This review concerns an N-acetyltransferase from Streptomyces.

Target sequence: MDPHDESTVIGADGLLLRPWREQHLPAVLTAYEDPAMRRWLAVQVSGPDGAADWLEAQRTGWASGTRFAFAVTERGREDELLGNVVMKQLDLVNGQAEMGYWTTAPARGRGVASRALAALTDWAFTTFGEQGLLRLELLHQLDNVASCRVAEKCGYPLARVIPALPPDYPLDGHVHVREAPVAAAVVSPPADRRGEAAGTGGGRASGR

Starting binder, a nanobody, numbered sequentially along the chain shown: EVQLVESGGGLVQAGGSLRLSCVASGIKVERSVLAWYRQPPGNERDWVATIKGESTYYADSVKGRFTVSRDNAKNTLYLQMNSLEPEDTATYYCWDHHNRIWGQGTLVTVSS

This is the structural model for those sequences.
């Protein structure tokens, strides 16, 4: 099975979401020079070797079925990178995954994050619902108001507050949760309904 | 199903030592972000230490006295507490960041 299936395309609301490719890497390097990316993202990317490693991590995630990251572009302008949206730490045993995103500095204020997250949310439940995906989480630090707004726009209501976990999460965090469509949830056994995100990702948004 | 079970708490004199254990099931401790928190009587739950990959992190109040570690074969997280002070009296909890799971807690009482 080819983990880099180039036929995988999500089109929605004037955007195209495609698996990351080498052609995107110069724009990724430019995006990671932005101070907002440094402030809100735990993973940093610098230099051509760092970009290549970053791309290989995306490919490895596809191959293992645990991480599905997409380059976000506008339909008809696929040479302009707008951002990244990712479903990560897919855990079908517990029925959960974490969502993440960032937008490039020029793309902010154009509704890209909300549109991309909505598109990936639909794709995630369509693709993995019958395999047991029950919930998606988006996490952010308390002070990341932009990420809070994106979550609410996309139907991820606040589900709980979790404790600060220094050093990566010096403040308490918000966990926003989107449940699977009602029919899938009714059929499920008493599976763990708990939302979960690990590592550095959840709730990180380039919008701050 | 993920579970965390703490043990090793008890009474100890100031200056003494204890080792707390947190036995995990449903996760692999070597691939987890795990932490210890403590809740002093009548107070909020405070962060104590984090283990993430090969890195460990500590609250200023416990640096140099407490050590977090794990035994992958036993799927167990440890907190070695040395030079205990009365201010260390609390219920200690382990936390699994990914699954949002607390253990039940274990009480440590440090007498002066």
């Amino acid at each position: 099975m080819d983990p880099h299936d180039e036929s995988t395309v999500i089109g929605a609301d004037g955007l195209l979401l495609r698996p990351w490719r080498e052609q995107h890497l110069p724009a990724v390097l430019t995006a990671y020079e932005d101070p907002a990316m440094r402030r809100w993202l735990a993973v940093q990317v610098s230099g051509p070797d760092g970009a290549a490693d970053w791309l290989e991590a995306q490919r490895t995630g596809w191959a293992s079925g645990t991480r599905f990251a997409f380059a976000v572009t506008e339909r008809g302008r696929e040479d302009e990178l707008l951002g990244n949206v990712v479903m990560k730490q897919l855990d079908l045993v517990n029925g959960q995954a974490e969502m993440g995103y960032w937008t490039t500095a020029p793309a902010r204020g154009r509704g890209v994050a909300s549109r991309a997250l909505a598109a990936l949310t639909d794709w995630a439940f369509t693709t993995f619902g019958e395999q047991g995906l029950l919930r998606l989480e988006l996490l952010h630090q308390l002070d990341n108001v932009a990420s809070c707004r994106v979550a609410e726009k996309c139907g991820y209501p606040l589900a709980r507050v979790i404790p600060a976990l220094p050093p990566d999460y010096p403040l308490d965090g918000h966990v926003h949760v989107r449940e699977a469509p009602v029919a899938a949830a009714v059929v499920s056994p008493p599976a763990d309904r708990r939302g979960e995100a690990a590592g550095t990702g959840g709730g990180r948004a380039s919008g701050r | 199903e993920v579970q965390l079970v703490e043990s090793g708490g008890g009474l100890v004199q100031a200056g003494g030592s204890l080792r707390l254990s947190c036995v995990a099931s449903g996760i692999k401790v070597e691939r987890s972000v795990l932490a210890w928190y403590r809740q002093p009587p009548g107070n909020e739950r405070d962060w104590v230490a984090t283990i993430k990959g090969e890195s460990t992190y500590y609250a200023d109040s416990v640096k140099g006295r407490f050590t977090v570690s794990r035994d992958n074969a036993k799927n167990t997280l440890y907190l070695q507490m040395n030079s205990l002070e009365p201010e260390d009296t609390a219920t200690y909890y382990c936390w699994d960041h990914h699954n949002r799971i607390w253990g039940q807690g274990t009480l440590v009482t440090v007498s002066s």

No laboratory measurements lie behind what follows: the structures and the effects on binding are all computational predictions.

## T50S and R100Q

The mutant carrying T50S in CDR2 and R100Q in CDR3 was predicted to have better affinity for the target, and it became the incumbent. In the starting design, the binder's Thr50 hydrogen-bonded to the backbone of the target's Pro166, whereas Ser50 made only slight contact with Leu165 and Pro166. Arg100 had formed a salt bridge with the target's Glu196 and packed against Ile162, Glu196 and Ala197, but it also sat close to Arg160, a like charge. Gln100 instead hydrogen-bonded to Glu137 and Arg160 and kept the Ile162 contact, in a shifted pose. Relief of the repulsion between the two arginines may have helped, though the substitutions were not tested separately.

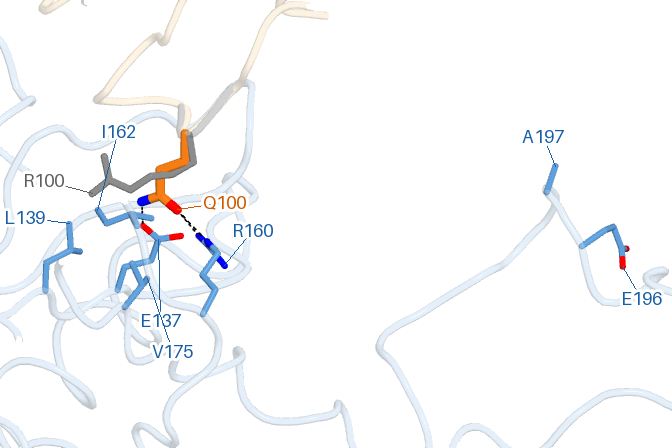
R100Q beside the target's Glu137, Arg160, Ile162 and Glu196, with the old side chain in gray, the new one in orange and the target's residues in blue. These views use one predicted model apiece and draw its polar contacts as dashes; the text goes by what most predictions agree on, which may be fewer bonds.

## N99S

N99S, in CDR3: by prediction, a worse binder. The incumbent stayed in place. Neither the binder's Asn99 nor its replacement, Ser99, held a lasting contact with the target in the models, so the contacts do not explain the loss. Serine is smaller than asparagine and lacks its amide group, but nothing in this pair of models shows that the difference mattered at the interface.

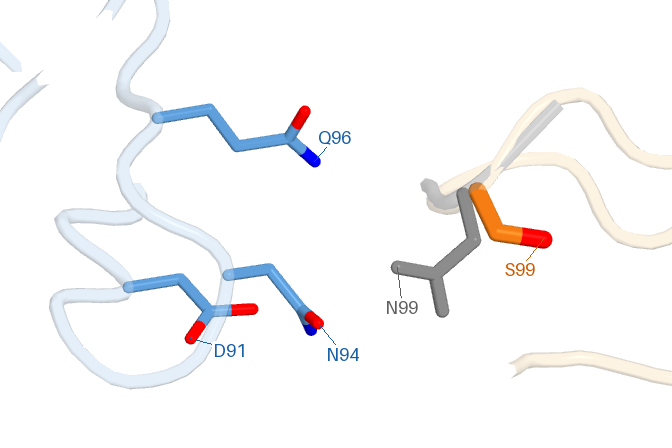
N99S, with the target's Asp91, Asn94 and Gln96.

## S50L, H97I and H98S

Next to the incumbent, the mutant combining S50L in CDR2 with H97I and H98S in CDR3 was predicted to bind the target far worse, so it was set aside. Beforehand, the binder's His97 packed against the target's Leu165 and Tyr169, while Ser50 and His98 made only light contact, with Leu165 and Pro166 and with Gln89 respectively. The model could not place the mutant reliably, so its new contacts cannot be read. One possible factor is that isoleucine is not aromatic and could not replace histidine's ring beside Tyr169. The three substitutions came together, and none can be singled out.

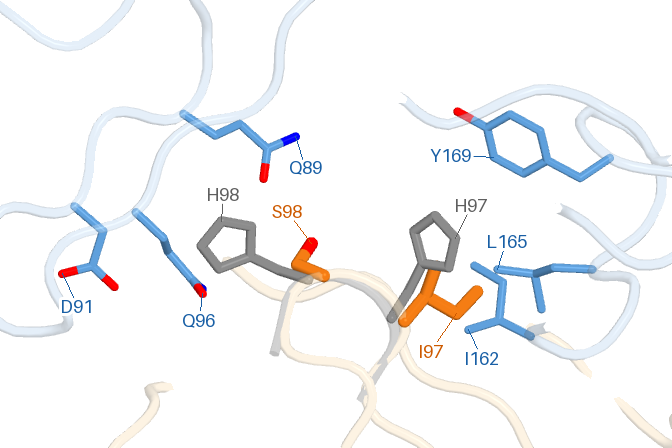
H97I and H98S, with the mutant laid onto the earlier design's pose, near the target's Gln89, Leu165 and Tyr169.

## H98R

For the H98R mutant, binding to the target probably improved, according to the prediction, and it became the incumbent. The binder's His98, in CDR3, had only grazed the target's Gln89. Arg98 hydrogen-bonded to both the side chain and the backbone of Gln89 and packed against Gln89 and Gln96. The pose shifted, and neighboring residues gained too: Asn99 now hydrogen-bonded to Gln96, and Gln100 packed against Val175. A likely reason is that arginine, long and rich in hydrogen-bonding groups, suits this polar patch of glutamines.

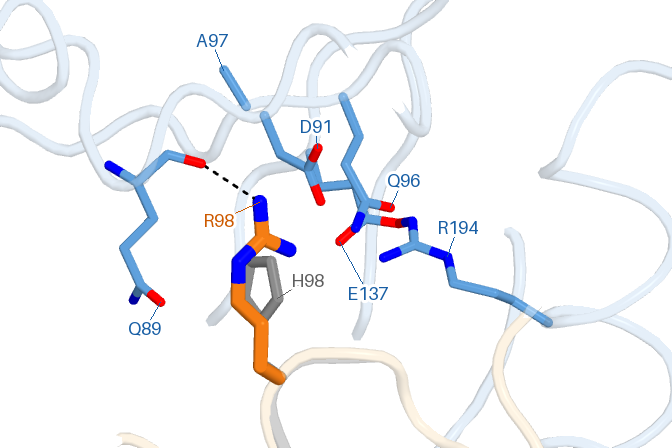
H98R, with the old binder laid onto the new pose, near the target's Gln89, Gln96 and Glu137.

## R98K and Q100H

Together, R98K and Q100H, both in CDR3, were predicted to make the binder bind the target about as well as before. The incumbent was kept. The binder's Arg98 gave up its contacts with Gln89 and Gln96, and Lys98 formed a salt bridge with the target's Asp91 instead. At position 100, glutamine had hydrogen-bonded to Glu137 and Arg160; His100 kept the bond to Glu137 and packed against Arg160, Ile162 and Val175. The pose shifted as well. The near-tie may reflect one set of polar contacts being exchanged for another, but this pair alone cannot show whether one substitution was covering for the other.

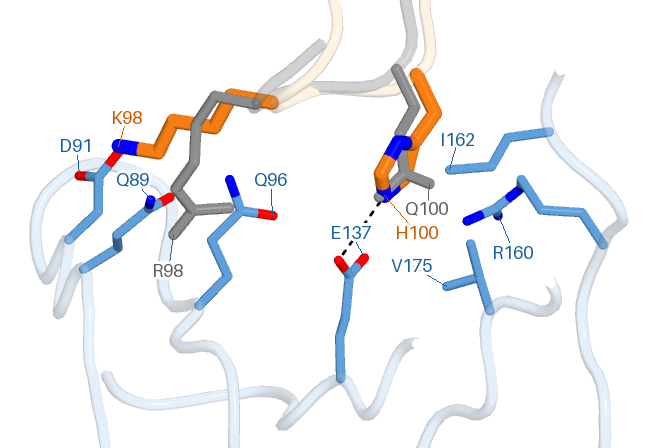
R98K and Q100H, with the target's Gln89, Asp91, Glu137 and Arg160.

## V33N, R98P and N99R

With V33N in CDR1 and R98P and N99R in CDR3, the binder appeared, in the predictions, to underperform the incumbent by a wide margin. It was not carried forward. The binder's Val33 had touched the target's Leu165 lightly, and Asn33 did much the same, reaching Tyr169 as well. The larger changes were in CDR3. Pro98 kept only a faint contact with Gln89, Arg99 lost the hydrogen bond that Asn99 had made to Gln96, and Gln100 no longer packed against Val175. Proline has neither the charge nor the hydrogen-bonding groups of arginine, which may account for part of the drop; the shares of the three substitutions remain unknown.

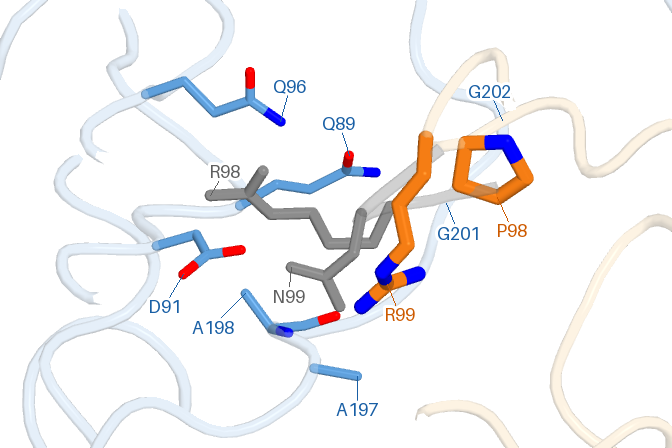
R98P and N99R, near the target's Gln89, Asp91 and Gln96.

## H97L and Q100R

The H97L and Q100R mutant, changed twice in CDR3, was predicted to have weaker affinity for the target. The incumbent remained. The binder's His97 had packed against both Leu165 and Tyr169 of the target, and Leu97 kept only Leu165. Arg100 formed a salt bridge with Glu137 and packed against Leu139 and Ile162, but Gln100's hydrogen bond to Arg160 and its packing against Val175 were gone. Restoring a positive charge in the neighborhood of the target's Arg160 may have offset the new salt bridge. The two effects were not separated.

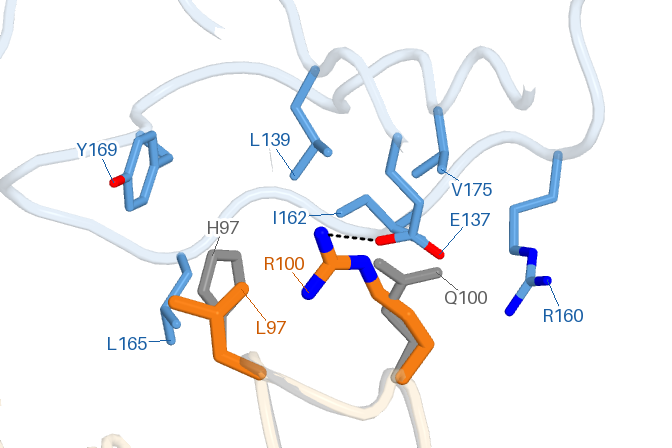
H97L and Q100R, with the target's Glu137, Arg160, Leu165 and Tyr169.

## R98K

R98K alone, in CDR3: a far worse binder, as predicted. The incumbent held. The binder's Arg98 had hydrogen-bonded to Gln89 and packed against Gln89 and Gln96; Lys98 found no lasting partner on the target. The pose moved, and Asn99 lost its hydrogen bond to Gln96, while Gln100 lost both its bond to Glu137 and its packing against Val175. Both side chains are positively charged, so charge alone was evidently not enough; arginine's greater capacity for hydrogen bonding may be what counted. The same lysine had been tolerated alongside His100, which suggests that histidine at position 100 compensated for it there.

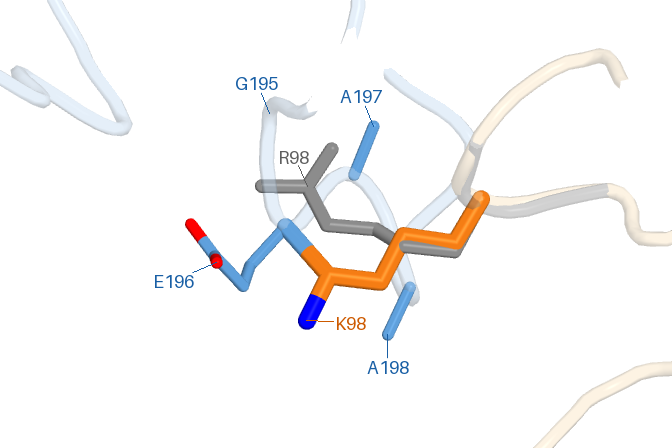
R98K, with the old binder laid onto the new pose, near the target's Gly195, Glu196, Ala197 and Ala198.

## R31E, K52R and Q100H

Next to the incumbent, the mutant with R31E in CDR1, K52R in CDR2 and Q100H in CDR3 was predicted to bind the target better, and it took over as the incumbent. Position 31 had no lasting target contact before or after. At position 52, arginine preserved the salt bridge that lysine had made with the target's Asp168. His100 kept the hydrogen bond to Glu137 and packed against Arg160 as well as Ile162 and Val175, in a shifted pose. Histidine's aromatic ring, which glutamine lacks, may favor that broader packing, but the gain belongs to the three substitutions jointly.

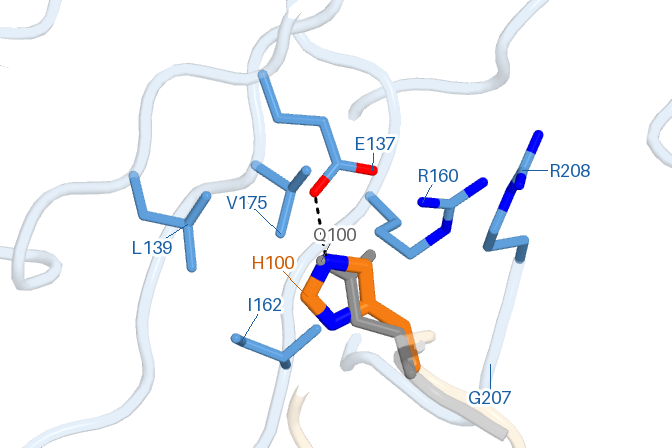
Q100H, near the target's Glu137, Arg160, Ile162 and Val175.

## A35Y, S50Y and W95R

For the mutant with A35Y in CDR1, S50Y in CDR2 and W95R in CDR3, binding to the target probably deteriorated severely, on the model's estimate. The incumbent was retained. The binder's Trp95 had packed against the target's Ile162 and Pro163, while Ala35 and Ser50 made slight contact around Leu165 and Pro166. No dependable placement emerged for the mutant, so its contacts are unknown. Exchanging a large aromatic for a charged arginine beside Ile162 and Pro163 is a plausible cause, but the two added tyrosines could equally have contributed.

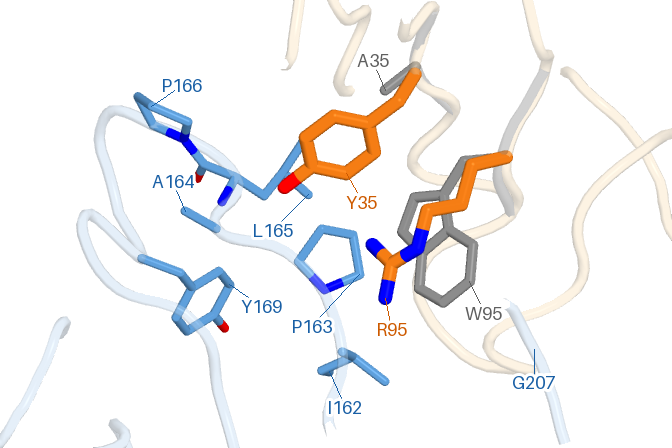
A35Y and W95R, with the mutant laid onto the earlier design's pose, near the target's Ile162, Pro163 and Leu165.

## V33I, R52K and H97D

Together, V33I in CDR1, R52K in CDR2 and H97D in CDR3 were predicted to make the binder bind the target worse, and the incumbent stayed. Ile33 touched the target's Leu165 as lightly as Val33 had, and Lys52 kept the salt bridge with Asp168. Asp97 still packed against Leu165 and gained a salt bridge with Arg204, but His97's contact with Tyr169 was lost. Elsewhere, Arg98 stopped packing against Gln96, and His100 gained Leu139 while losing its hydrogen bond to Glu137. Losing the aromatic side chain at position 97 may have cost more than the new charge pair returned, although the substitutions were not isolated.

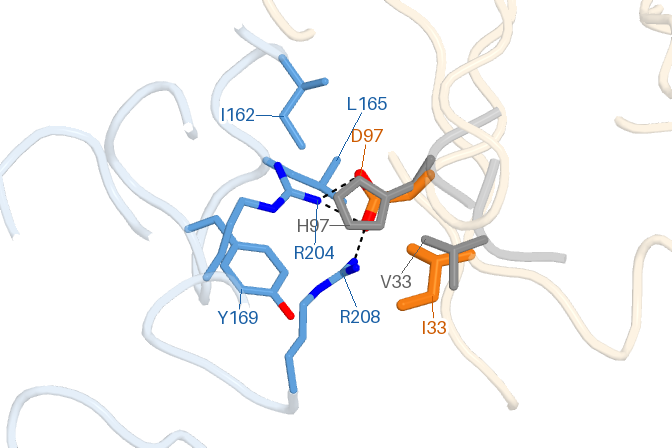
V33I and H97D, with the target's Leu165, Tyr169 and Arg204.

## N99D

With N99D in place in CDR3, the binder appeared, by prediction, to underperform the incumbent, which was kept. The binder's Asn99 had hydrogen-bonded to the target's Gln96. Asp99 lost that bond and made only slight contact with Arg194. As the pose shifted, Arg98 also lost its hydrogen bond to the backbone of Gln89 and its packing against Gln96. The likely reason is that a neutral amide suited Gln96 better than a negative charge did.

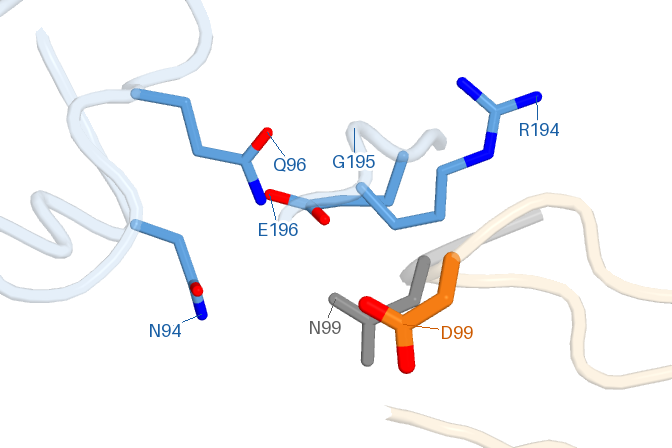
N99D, near the target's Gln96, Arg194 and Glu196.

## H97L, R98S and H100I

The mutant carrying H97L, R98S and H100I, all in CDR3, was predicted to have far weaker affinity for the target. The incumbent stood. Three contact residues changed at once: His97 had packed against Leu165 and Tyr169; Arg98 had bonded to Gln89, packed against Gln96 and formed a salt bridge with Glu137; and His100 had hydrogen-bonded to Glu137. The model gave no trustworthy pose for the mutant. Leucine and isoleucine cannot replace histidine's polar contacts, and serine carries no charge, which may explain the collapse without assigning it to one position.

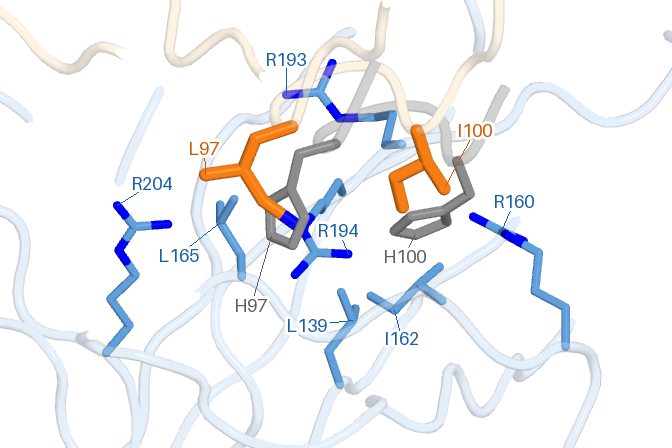
H97L and H100I, with the target's Leu139, Arg160, Ile162 and Leu165.

## G26E

G26E, in CDR1: almost no change in binding, according to the prediction. The incumbent was not replaced. Neither the binder's Gly26 nor Glu26 had a lasting contact with the target, although the modelled pose shifted somewhat. The added negative charge probably lay too far from the interface to matter much.

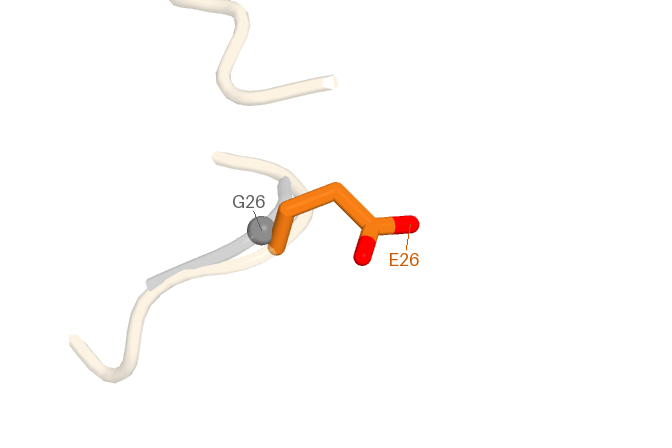
G26E, with the old binder laid onto the new pose and no target residue close enough to be drawn.

## H100W

Next to the incumbent, the H100W mutant, changed in CDR3, was predicted to bind the target worse, and it was not adopted. The binder's His100 had hydrogen-bonded to Glu137 and packed against Arg160, Ile162 and Val175. Trp100 packed against all of these and Leu139, and its backbone hydrogen-bonded to Arg160, but the side chain's hydrogen bond to Glu137 was gone. The extra packing apparently did not repay the loss of that polar contact.

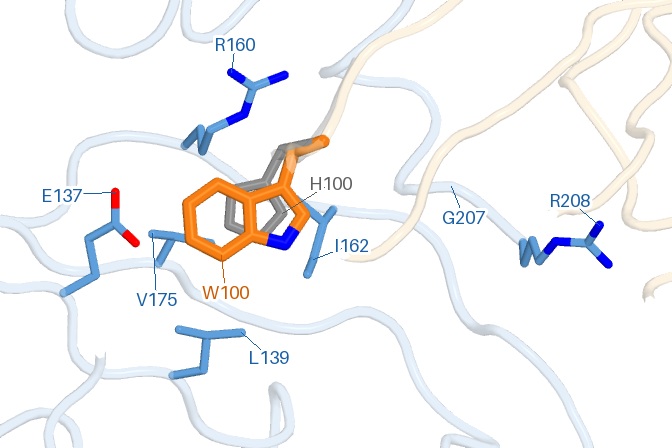
H100W, with the target's Glu137, Leu139, Arg160, Ile162 and Val175.

## The final design

The best design overall was the mutant that introduced R31E, K52R and Q100H on top of T50S and H98R. It was predicted to bind far better than the starting design, with a confident modelled interface.

Final binder: EVQLVESGGGLVQAGGSLRLSCVASGIKVEESVLAWYRQPPGNERDWVASIRGESTYYADSVKGRFTVSRDNAKNTLYLQMNSLEPEDTATYYCWDHRNHIWGQGTLVTVSS

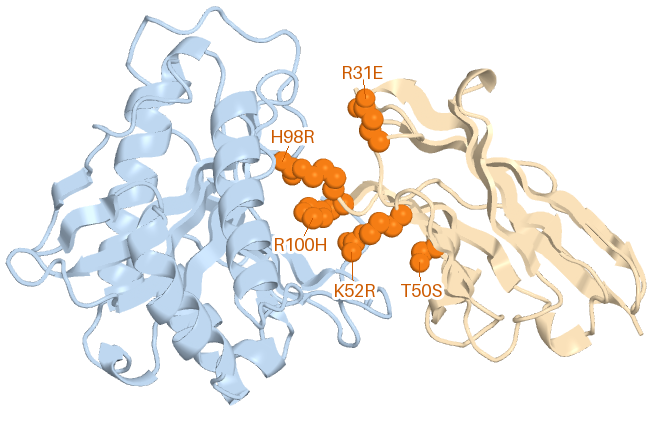
The whole final complex, with the target in pale blue, the binder in pale orange and the side chains that differ from the start as orange spheres.

## What this target wants from a binder

The predictions favor a CDR3 that meets the target's polar residues with matching polar groups. Position 98 has the clearest preference: arginine, for Gln89, Gln96 and Glu137. Lysine alone was predicted to be far worse, and proline and serine appeared only in mutants that fared badly. Position 99 favors asparagine, since serine and aspartate each weakened predicted binding on their own.

Position 100 needs a side chain that can hydrogen-bond to Glu137 while packing near Arg160, Ile162 and Val175. Histidine looks best, though its gain came in company; tryptophan alone was worse, and arginine is best avoided near Arg160. Histidine at position 97 is worth keeping for Leu165 and Tyr169, although its replacements were never tested alone.

Around these, a positive charge at position 52 pairs with Asp168, with no clear choice between lysine and arginine. Trp95 packs against Ile162 and Pro163, and the one mutant that removed it failed badly, with other changes present. Tyr37, Trp47, Tyr57 and Trp102 supply aromatic contacts along Pro163, Pro166 and Pro167; they were never varied, so keeping them is the cautious choice. Bulky residues at position 50 appeared only in mutants with no reliable pose, which argues for caution there rather than a firm rule.